# Mutations in a nanobody designed against a Prevotellaceae exonuclease

The nanobody covered a mostly helical surface of an exonuclease from Prevotellaceae, where hydrophobic side chains lay among polar and charged ones, with strands and loops completing the site. All structures and outcomes here came from computer prediction, and none from experiment.

Target sequence: MSSFQKYLFFDTETTGIPQNYKAPCTDINNWPRLIQLGWLLTDAEGQILSEGNHIVRPEGFEIPKAASDVHGITTEIALAEGQSLLDVIFAFGTDLNRSDCVVGHNLDYDLHVLGAEYVRLGYDSRIMFARPTLCTMQATIDYCNIPGAYGPKWPKLMELYTKLFGKGFDGAHDAMADIVATKECFFELLRRGIVRLQ

Starting nanobody: QVQLVESGGGLVQPGGRLRLSCAASGFTVPIGAMQWYRQSPGTERELVAAIYISGGITDYGDSVKGRFTISRDNAKTTVYLEMNSLKPEDTATYYCSAWAGFVQYWGRGTQVTVSS

Structure prediction before any mutation:
Amino acid sequence: MSSFQKYLFFDTETTGIPQNYKAPCTDINNWPRLIQLGWLLTDAEGQILSEGNHIVRPEGFEIPKAASDVHGITTEIALAEGQSLLDVIFAFGTDLNRSDCVVGHNLDYDLHVLGAEYVRLGYDSRIMFARPTLCTMQATIDYCNIPGAYGPKWPKLMELYTKLFGKGFDGAHDAMADIVATKECFFELLRRGIVRLQ
Amino acid sequence: QVQLVESGGGLVQPGGRLRLSCAASGFTVPIGAMQWYRQSPGTERELVAAIYISGGITDYGDSVKGRFTISRDNAKTTVYLEMNSLKPEDTATYYCSAWAGFVQYWGRGTQVTVSS
Repeated sequence: MSSFQKYLFFDTETTGIPQNYKAPCTDINNWPRLIQLGWLLTDAEGQILSEGNHIVRPEGFEIPKAASDVHGITTEIALAEGQSLLDVIFAFGTDLNRSDCVVGHNLDYDLHVLGAEYVRLGYDSRIMFARPTLCTMQATIDYCNIPGAYGPKWPKLMELYTKLFGKGFDGAHDAMADIVATKECFFELLRRGIVRLQ
Repeated sequence: QVQLVESGGGLVQPGGRLRLSCAASGFTVPIGAMQWYRQSPGTERELVAAIYISGGITDYGDSVKGRFTISRDNAKTTVYLEMNSLKPEDTATYYCSAWAGFVQYWGRGTQVTVSS
């Protein structure tokens, strides 16, 4: 079935949430701005081949307090430590191009956030959607089977991780810790046969 | 016509030094990244080093980190790889690569051989 040799895991920190989760990437006023991009490229066994973790310099906008209260990156920090968006996008693109499959928890959100940044830079956002994907959130709704108002709820990463491993993971507010946890969940789900790759 | 032309390869003793150069010409779209890859017989081509538009981000393969340095001369559209403390394991064909408009371009490669 799957002959994938390399997996890309990524996660974003942003200025907030979109007005409409169903809007296309070309609706750039709908989608929040990228503040941090983290990723891992792994082989088929989960060995890390490459990684990146970069704060993005906010050009022409400020980071709302509601966002920085969640991820800890203020406008001041991002101006002092951030890299240019274009450098971050091309560094990410180097590993994206090497990958066979893109994985994330609540992945569609992150794909659209990055896709909108591609559009703002004058690039084709379709590059973000060109590869097979697996969303560890969507793929495990039934496995996690957490009661919700309208059937099983969408599991948070920590809920999935705890169900798989019987414990939480450290550093839950650190972008790289979340990506490592997603990687661990993904490979365990594959090993148990709970998810299958398309 | 787009061209990437490598130079500076050769035979060197273990512990030696080499400097590879890659001259880019003919690009009509801005180059977003310039990179060095290498390939030994029977292996996949592997990323050695990368430098991006502003030079604020550089990446290195684990096996060369601390020994190799990538740099760029934007006035000449040239990227360099300074290779220090060379080991027999560094023997490979070294390829220059550039990303322009999300299209990856390759040079023809230059041979580096580290042997006593």

Numbering ran sequentially along each chain, without an antibody scheme. At the start, the nanobody's second binding loop, CDR2, laid Tyr52, Ile53, Ser54 and Ile57 against the target helix carrying Leu86, Asp87, Phe90 and Thr94. Gln35 in CDR1 hydrogen-bonded to target Thr94. In CDR3, Trp99 and Phe102 rested against target Phe90, and Gln104 hydrogen-bonded to target Asn97. Framework Glu44 formed a salt bridge with target Lys6.

Each trial mutated the best design so far, the parent, and was compared with it. Mutations were carried forward only when the variant ranked higher.

1. Leucine in place of Ser54, in CDR2, was predicted to be deleterious. The serine's backbone had hydrogen-bonded to target Asp87. Leucine could in principle make the same bond, so its bulk may have been the difficulty, but the variant was not placed reliably enough to show new contacts.

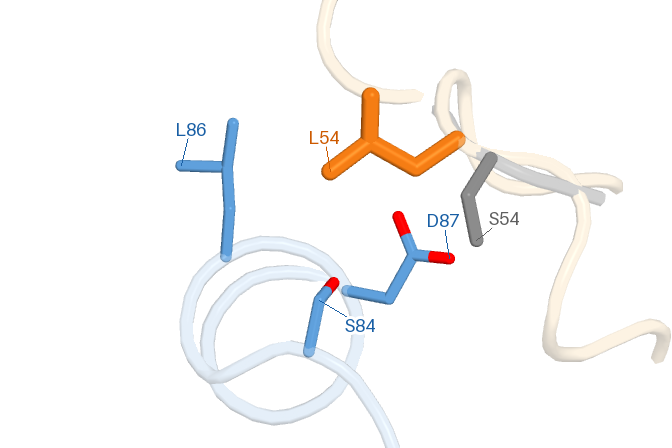
Leucine (new side chain, orange) in place of Ser54 (old side chain, gray), with target Ser84, Leu86 and Asp87 in blue. Dashes in these pictures mark polar contacts in a single prediction; some don't hold up in repeat predictions, and the text doesn't count them.

2. Histidine in place of Ile57, also in CDR2, ranked far lower. Isoleucine had nestled against target His54, Gln83, Asp87, Val88 and Ala91, whereas the variant's position was uncertain. A flat, polar ring was perhaps a poor fit for a patch that had accommodated a branched hydrocarbon.

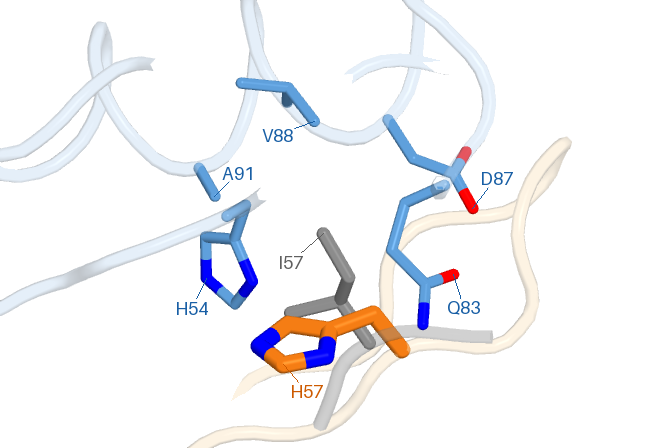
Histidine in place of Ile57, overlaid on the parent's pose, with target His54, Gln83, Asp87, Val88 and Ala91.

3. This trial put alanine in place of Gly32 in CDR1, with aspartate in place of Ile53 and arginine in place of Ser54 in CDR2. Predicted binding was greatly reduced. Gly32 had grazed target Phe90, Ile53 had leaned on target Leu86, and both CDR2 backbones had bonded to target Asp87. No dependable complex emerged. New charge or bulk may have disturbed the loop, but no mutation could be singled out.

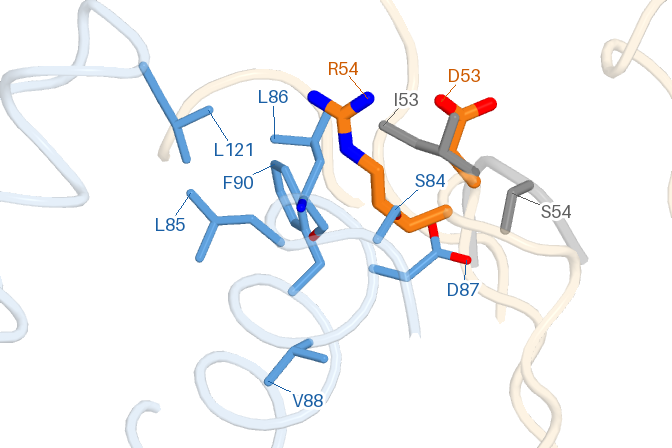
Arginine in place of Ser54 and aspartate in place of Ile53, overlaid on the parent's pose near target Leu86, Asp87 and Phe90.

4. Lysine in place of Phe102, in CDR3, came out far behind in the prediction. The ring had sat among target Phe90, Tyr118 and Tyr123, and the variant had no trustworthy placement. Bringing a long, charged side chain into that aromatic patch was plausibly costly, since a charge resists giving up its surrounding water.

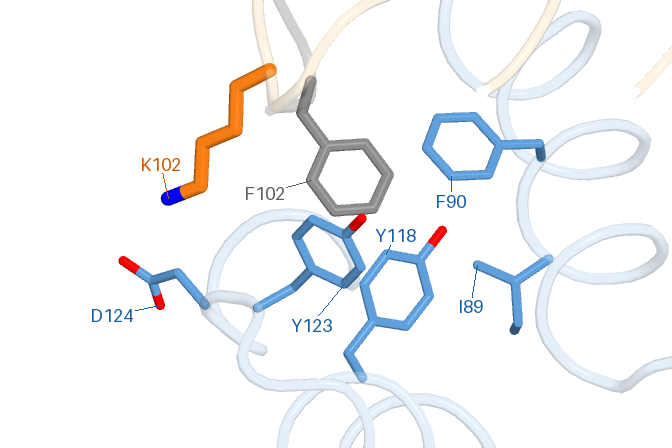
Lysine in place of Phe102, with target Phe90, Tyr118 and Tyr123.

5. Glutamate in place of Ile53, in CDR2, ranked higher and was carried forward. It kept both the packing against target Leu86 and the backbone bond to target Asp87, while binder Ala33 gained contact with target Phe90. It also brought a negative charge close to that of Asp87, normally a liability, so the local chemistry did not readily explain the gain.

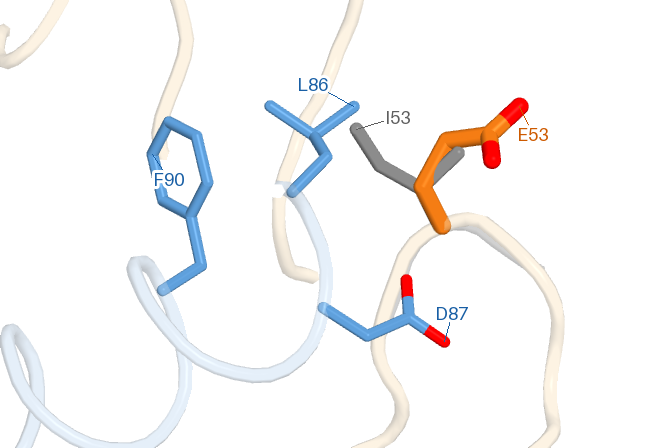
Glutamate in place of Ile53, with target Leu86, Asp87 and Phe90.

6. Valine in place of Trp99, in CDR3, was predicted to be beneficial and entered the parent. Tryptophan had touched target Phe90 and Asn97. Valine kept only Phe90, but binder Phe102 now reached target Ile89. The smaller side chain may have let the loop settle more comfortably against the helix.

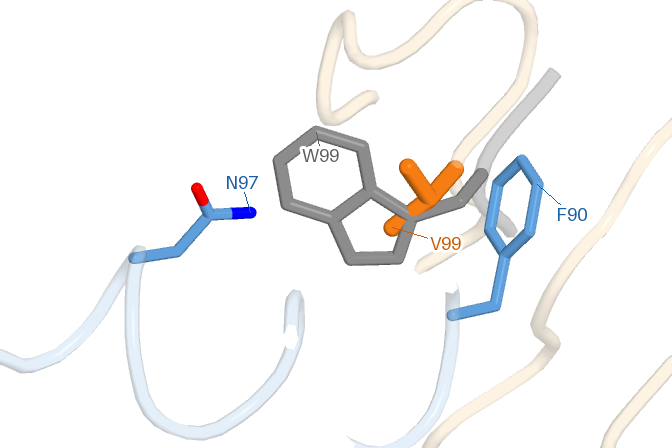
Valine in place of Trp99, with target Phe90 and Asn97.

7. With leucine in place of Val29, in CDR1, predicted binding was essentially unchanged, and the parent stayed. Neither residue made consistent contact with the target, so the extra carbon presumably had little opportunity to affect the interface.

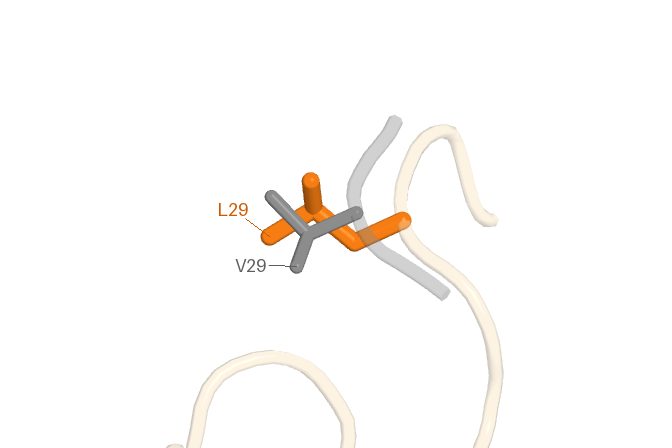
Leucine in place of Val29, with no target residue near enough to draw.

8. Asparagine in place of Gln35, in CDR1, ranked far lower. Glutamine had hydrogen-bonded to target Thr94, which asparagine only brushed. Both carry an amide, but asparagine is one carbon shorter and probably could not reach. A new contact between binder Phe102 and target Ile127 did not compensate.

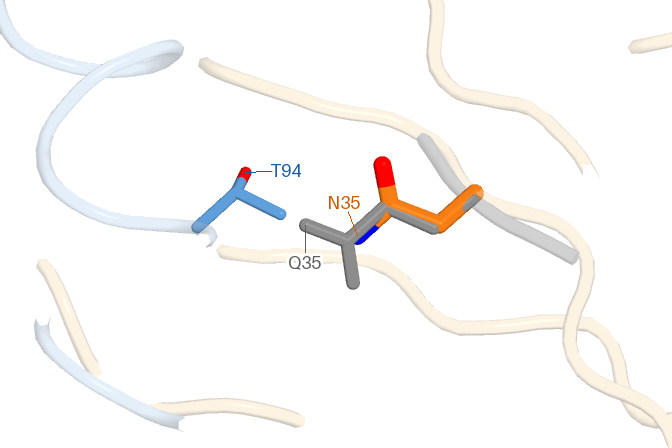
Asparagine in place of Gln35, with target Thr94.

9. Phenylalanine in place of Tyr52, in CDR2, was predicted to be strongly deleterious. The ring lay against target Asp87, Phe90, Ala91 and Thr94, but removing the hydroxyl removed the hydrogen bond to Thr94. Together with the previous trial, this suggested that the threonine needed polar partners when the binder covered it.

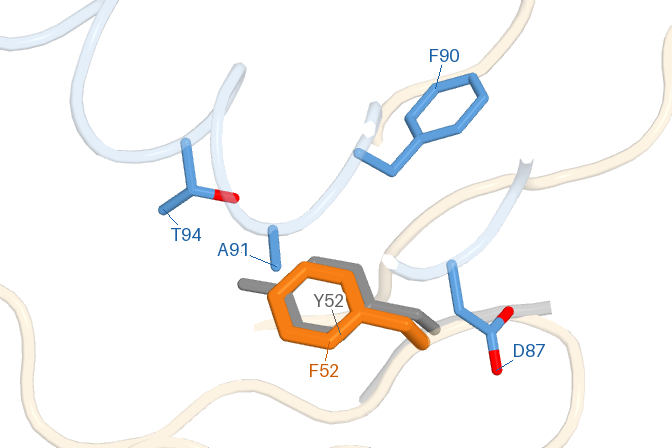
Phenylalanine in place of Tyr52, with target Asp87, Phe90, Ala91 and Thr94.

10. Tyrosine in place of Gly55, in CDR2, sharply reduced predicted binding. Glycine had only skimmed target Asp87, and the variant could not be positioned with confidence. There may have been no room for a ring, or the loop may have needed a backbone shape that glycine adopts most easily.

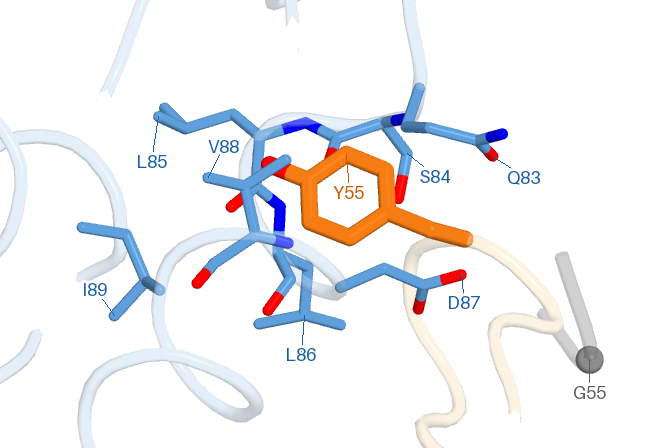
Tyrosine in place of Gly55, overlaid on the parent's pose, with target residues Gln83 through Ile89.

11. Tryptophan in place of Gln104, in CDR3, was predicted to be neutral and was not kept. In this parent, glutamine scarcely reached target Asn97, whereas tryptophan covered target Gly93, Thr94 and Asn97. Binder Gly56 gained backbone bonds to target Gln83 and Asp87, and binder Phe102 met target Ile127. However, binder Ala33 and Leu47 lost their packing against target Phe90 and Thr94, respectively. Gains and losses apparently cancelled.

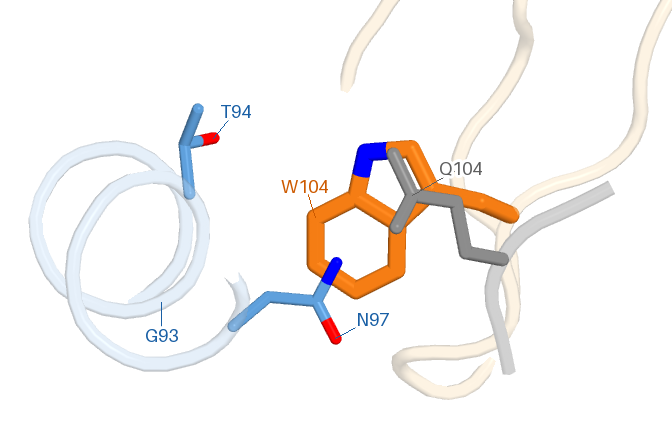
Tryptophan in place of Gln104, with target Gly93, Thr94 and Asn97.

12. Serine in place of Gly55, in CDR2, came out far behind in the prediction. Glycine's light touch on target Asp87 again gave way to an uncertain complex. Since even a small side chain fared badly, the likely requirement was glycine itself, for a tight turn or a very close approach.

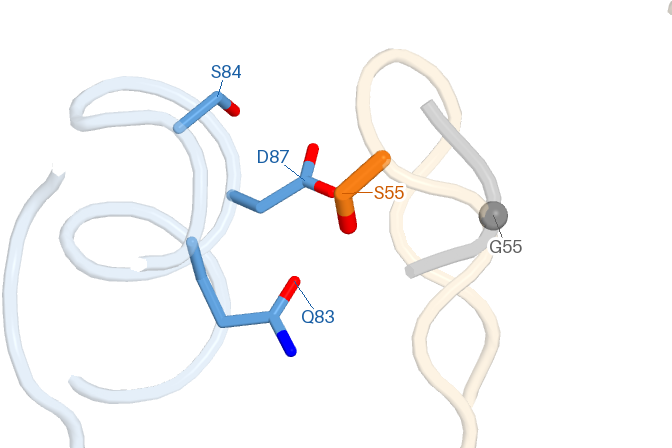
Serine in place of Gly55, overlaid on the parent's pose, with target Gln83, Ser84 and Asp87.

13. Threonine in place of Val99, in CDR3, ranked about level with the parent, so valine stayed. Both rested against target Phe90, and binder Phe102 added a contact with target Ile127. Threonine has nearly valine's shape but carries a hydroxyl, suggesting that compactness mattered more here than strict hydrophobicity.

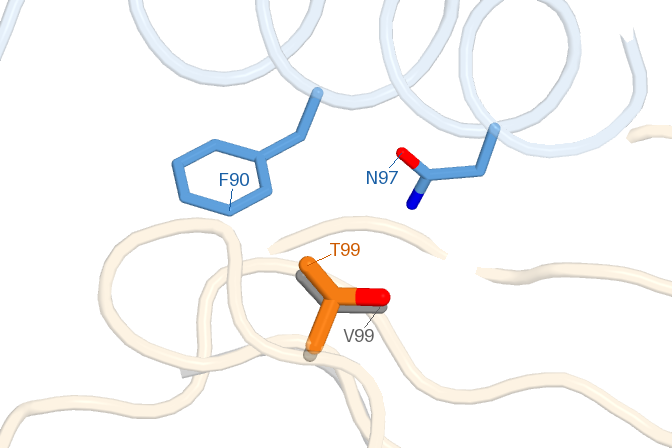
Threonine in place of Val99, with target Phe90 and Asn97.

14. This trial combined phenylalanine in place of Glu53 and arginine in place of Gly56, in CDR2, with threonine in place of Phe102, in CDR3. Predicted binding was improved, and all three were carried forward. Phe53 preserved the packing against target Leu86 and the backbone bond to target Asp87, without the neighbouring like charge. Arg56, like glycine, only grazed target Gln83 and Asp87. Thr102 gave up target Ile89, Phe90 and Tyr123, kept Tyr118 and added Ile127, while binder Ile57 lost target Val88 and Ala91. Relief of charge repulsion may have helped, but the mutations were not tested separately.

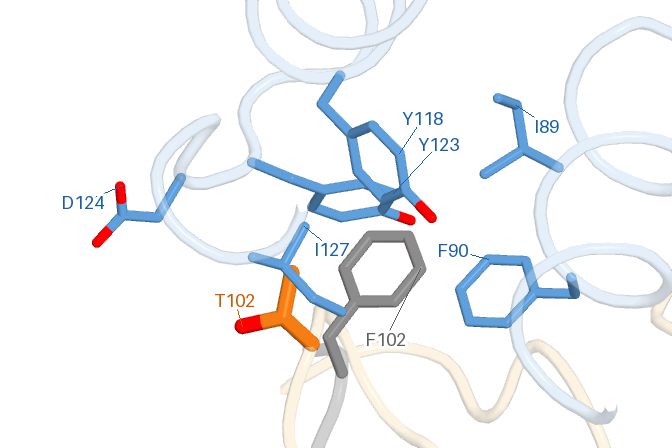
Threonine in place of Phe102, with target Ile89, Phe90, Tyr118, Tyr123 and Ile127.

15. Leucine in place of Gln35, asparagine in place of Phe53 and methionine in place of Gly101, one in each CDR, together ranked far lower. In the parent, Gln35 had bonded to target Thr94, Phe53 had covered target Leu86, and Gly101 had brushed target Phe90 and Tyr123. The variant's contacts could not be trusted. Losing the Gln35 amide was a plausible cause, given trial 8, though either other mutation could have contributed.

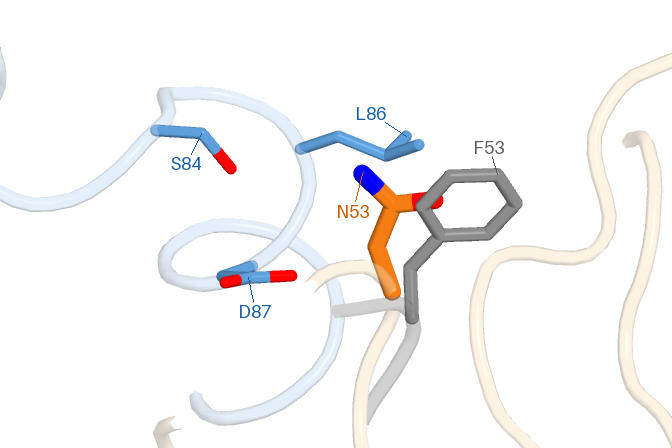
Asparagine in place of Phe53, with target Ser84, Leu86 and Asp87.

16. With tryptophan in place of Ile57, in CDR2, predicted binding was greatly reduced. Tryptophan touched target His54, Gln83 and Asp87, just as isoleucine had, but binder Tyr52 lost both its hydrogen bond and its packing with target Thr94. The larger ring seemed to act indirectly, perhaps by shifting the loop.

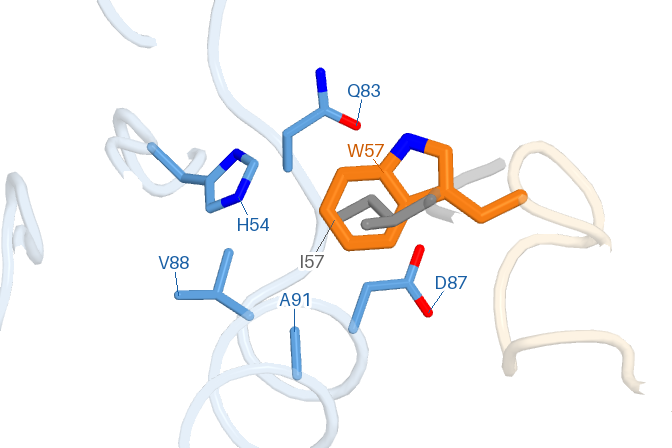
Tryptophan in place of Ile57, with target His54, Gln83 and Asp87.

17. Leucine in place of Ile57 and tyrosine in place of Asp59, in CDR2, came with asparagine in place of Gly101, in CDR3. The set was predicted to be neutral, and the parent stayed. Leu57 kept target His54 and Asp87 but lost Gln83. Tyr59 met target Ser50, whereas aspartate had grazed target Ala91. Asn101 replaced glycine's faint contacts with packing against target Tyr123 and a bond to the backbone of target Asp124. Binder Phe53 and Thr102 also gained target Phe90 and Asp124, respectively. These additions may have been offset at target Thr94, which lost its packing with binder Leu47 and Tyr52 and its bond to the latter.

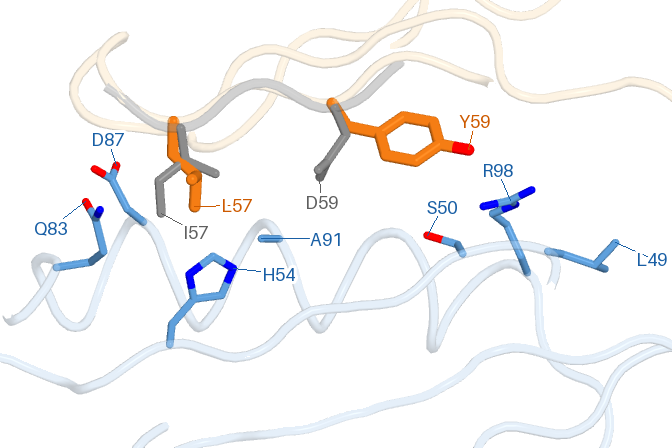
Leucine in place of Ile57 and tyrosine in place of Asp59, with target Ser50, His54, Gln83, Asp87 and Ala91.

18. Arginine in place of Ser54, in CDR2, came out far behind in the prediction. Serine by now bonded to target Asp87 through both backbone and side chain, while the variant had no reliable placement. Although arginine could pair with an aspartate, this result and the earlier leucine suggested that the site preferred something small.

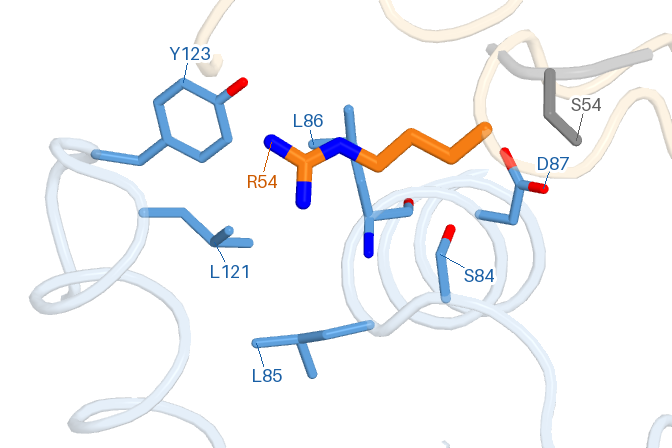
Arginine in place of Ser54, overlaid on the parent's pose, with target Ser84, Leu86 and Asp87.

The best design overall came from trial 14 and ranked far higher than the start. It carried phenylalanine in place of Ile53, arginine in place of Gly56, valine in place of Trp99 and threonine in place of Phe102, and its interface was predicted with confidence.

Final nanobody: QVQLVESGGGLVQPGGRLRLSCAASGFTVPIGAMQWYRQSPGTERELVAAIYFSGRITDYGDSVKGRFTISRDNAKTTVYLEMNSLKPEDTATYYCSAVAGTVQYWGRGTQVTVSS

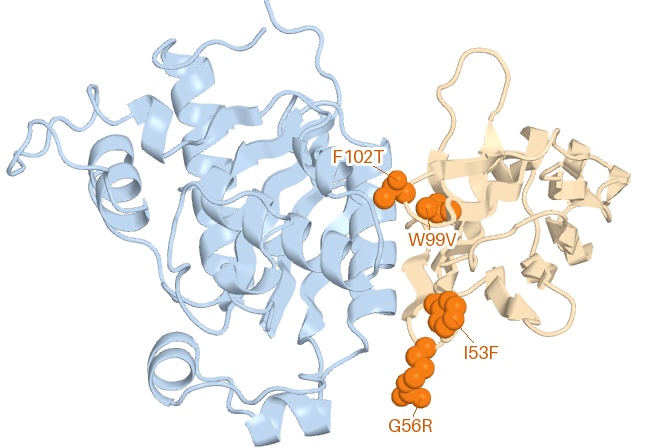
The whole final complex, with the target pale blue, the binder pale orange and side chains that differ from the start as orange spheres.

The predictions favored a binder that satisfied two polar residues on the target helix. Target Thr94 was best served by the long amide of binder Gln35 and the hydroxyl of binder Tyr52. Target Asp87 was met by the CDR2 backbone, with a small serine at 54, glycine at 55 and a medium-sized aliphatic residue at 57.

Around those bonds, the favored design set binder Phe53 against target Leu86, Ala33 and a compact residue at 99 against target Phe90, and Thr102 against target Tyr118 and Ile127, although Phe53 and Thr102 were supported only as part of a combination. Framework Glu44 and Leu47 added a salt bridge and packing, but were never varied.

The predictions argued against bulk at binder position 54, a side chain at 55, rings at 57, lysine at 102, and giving up either hydrogen bond to target Thr94. On this surface, they rewarded preserving the polar fit more consistently than adding contacts with larger side chains.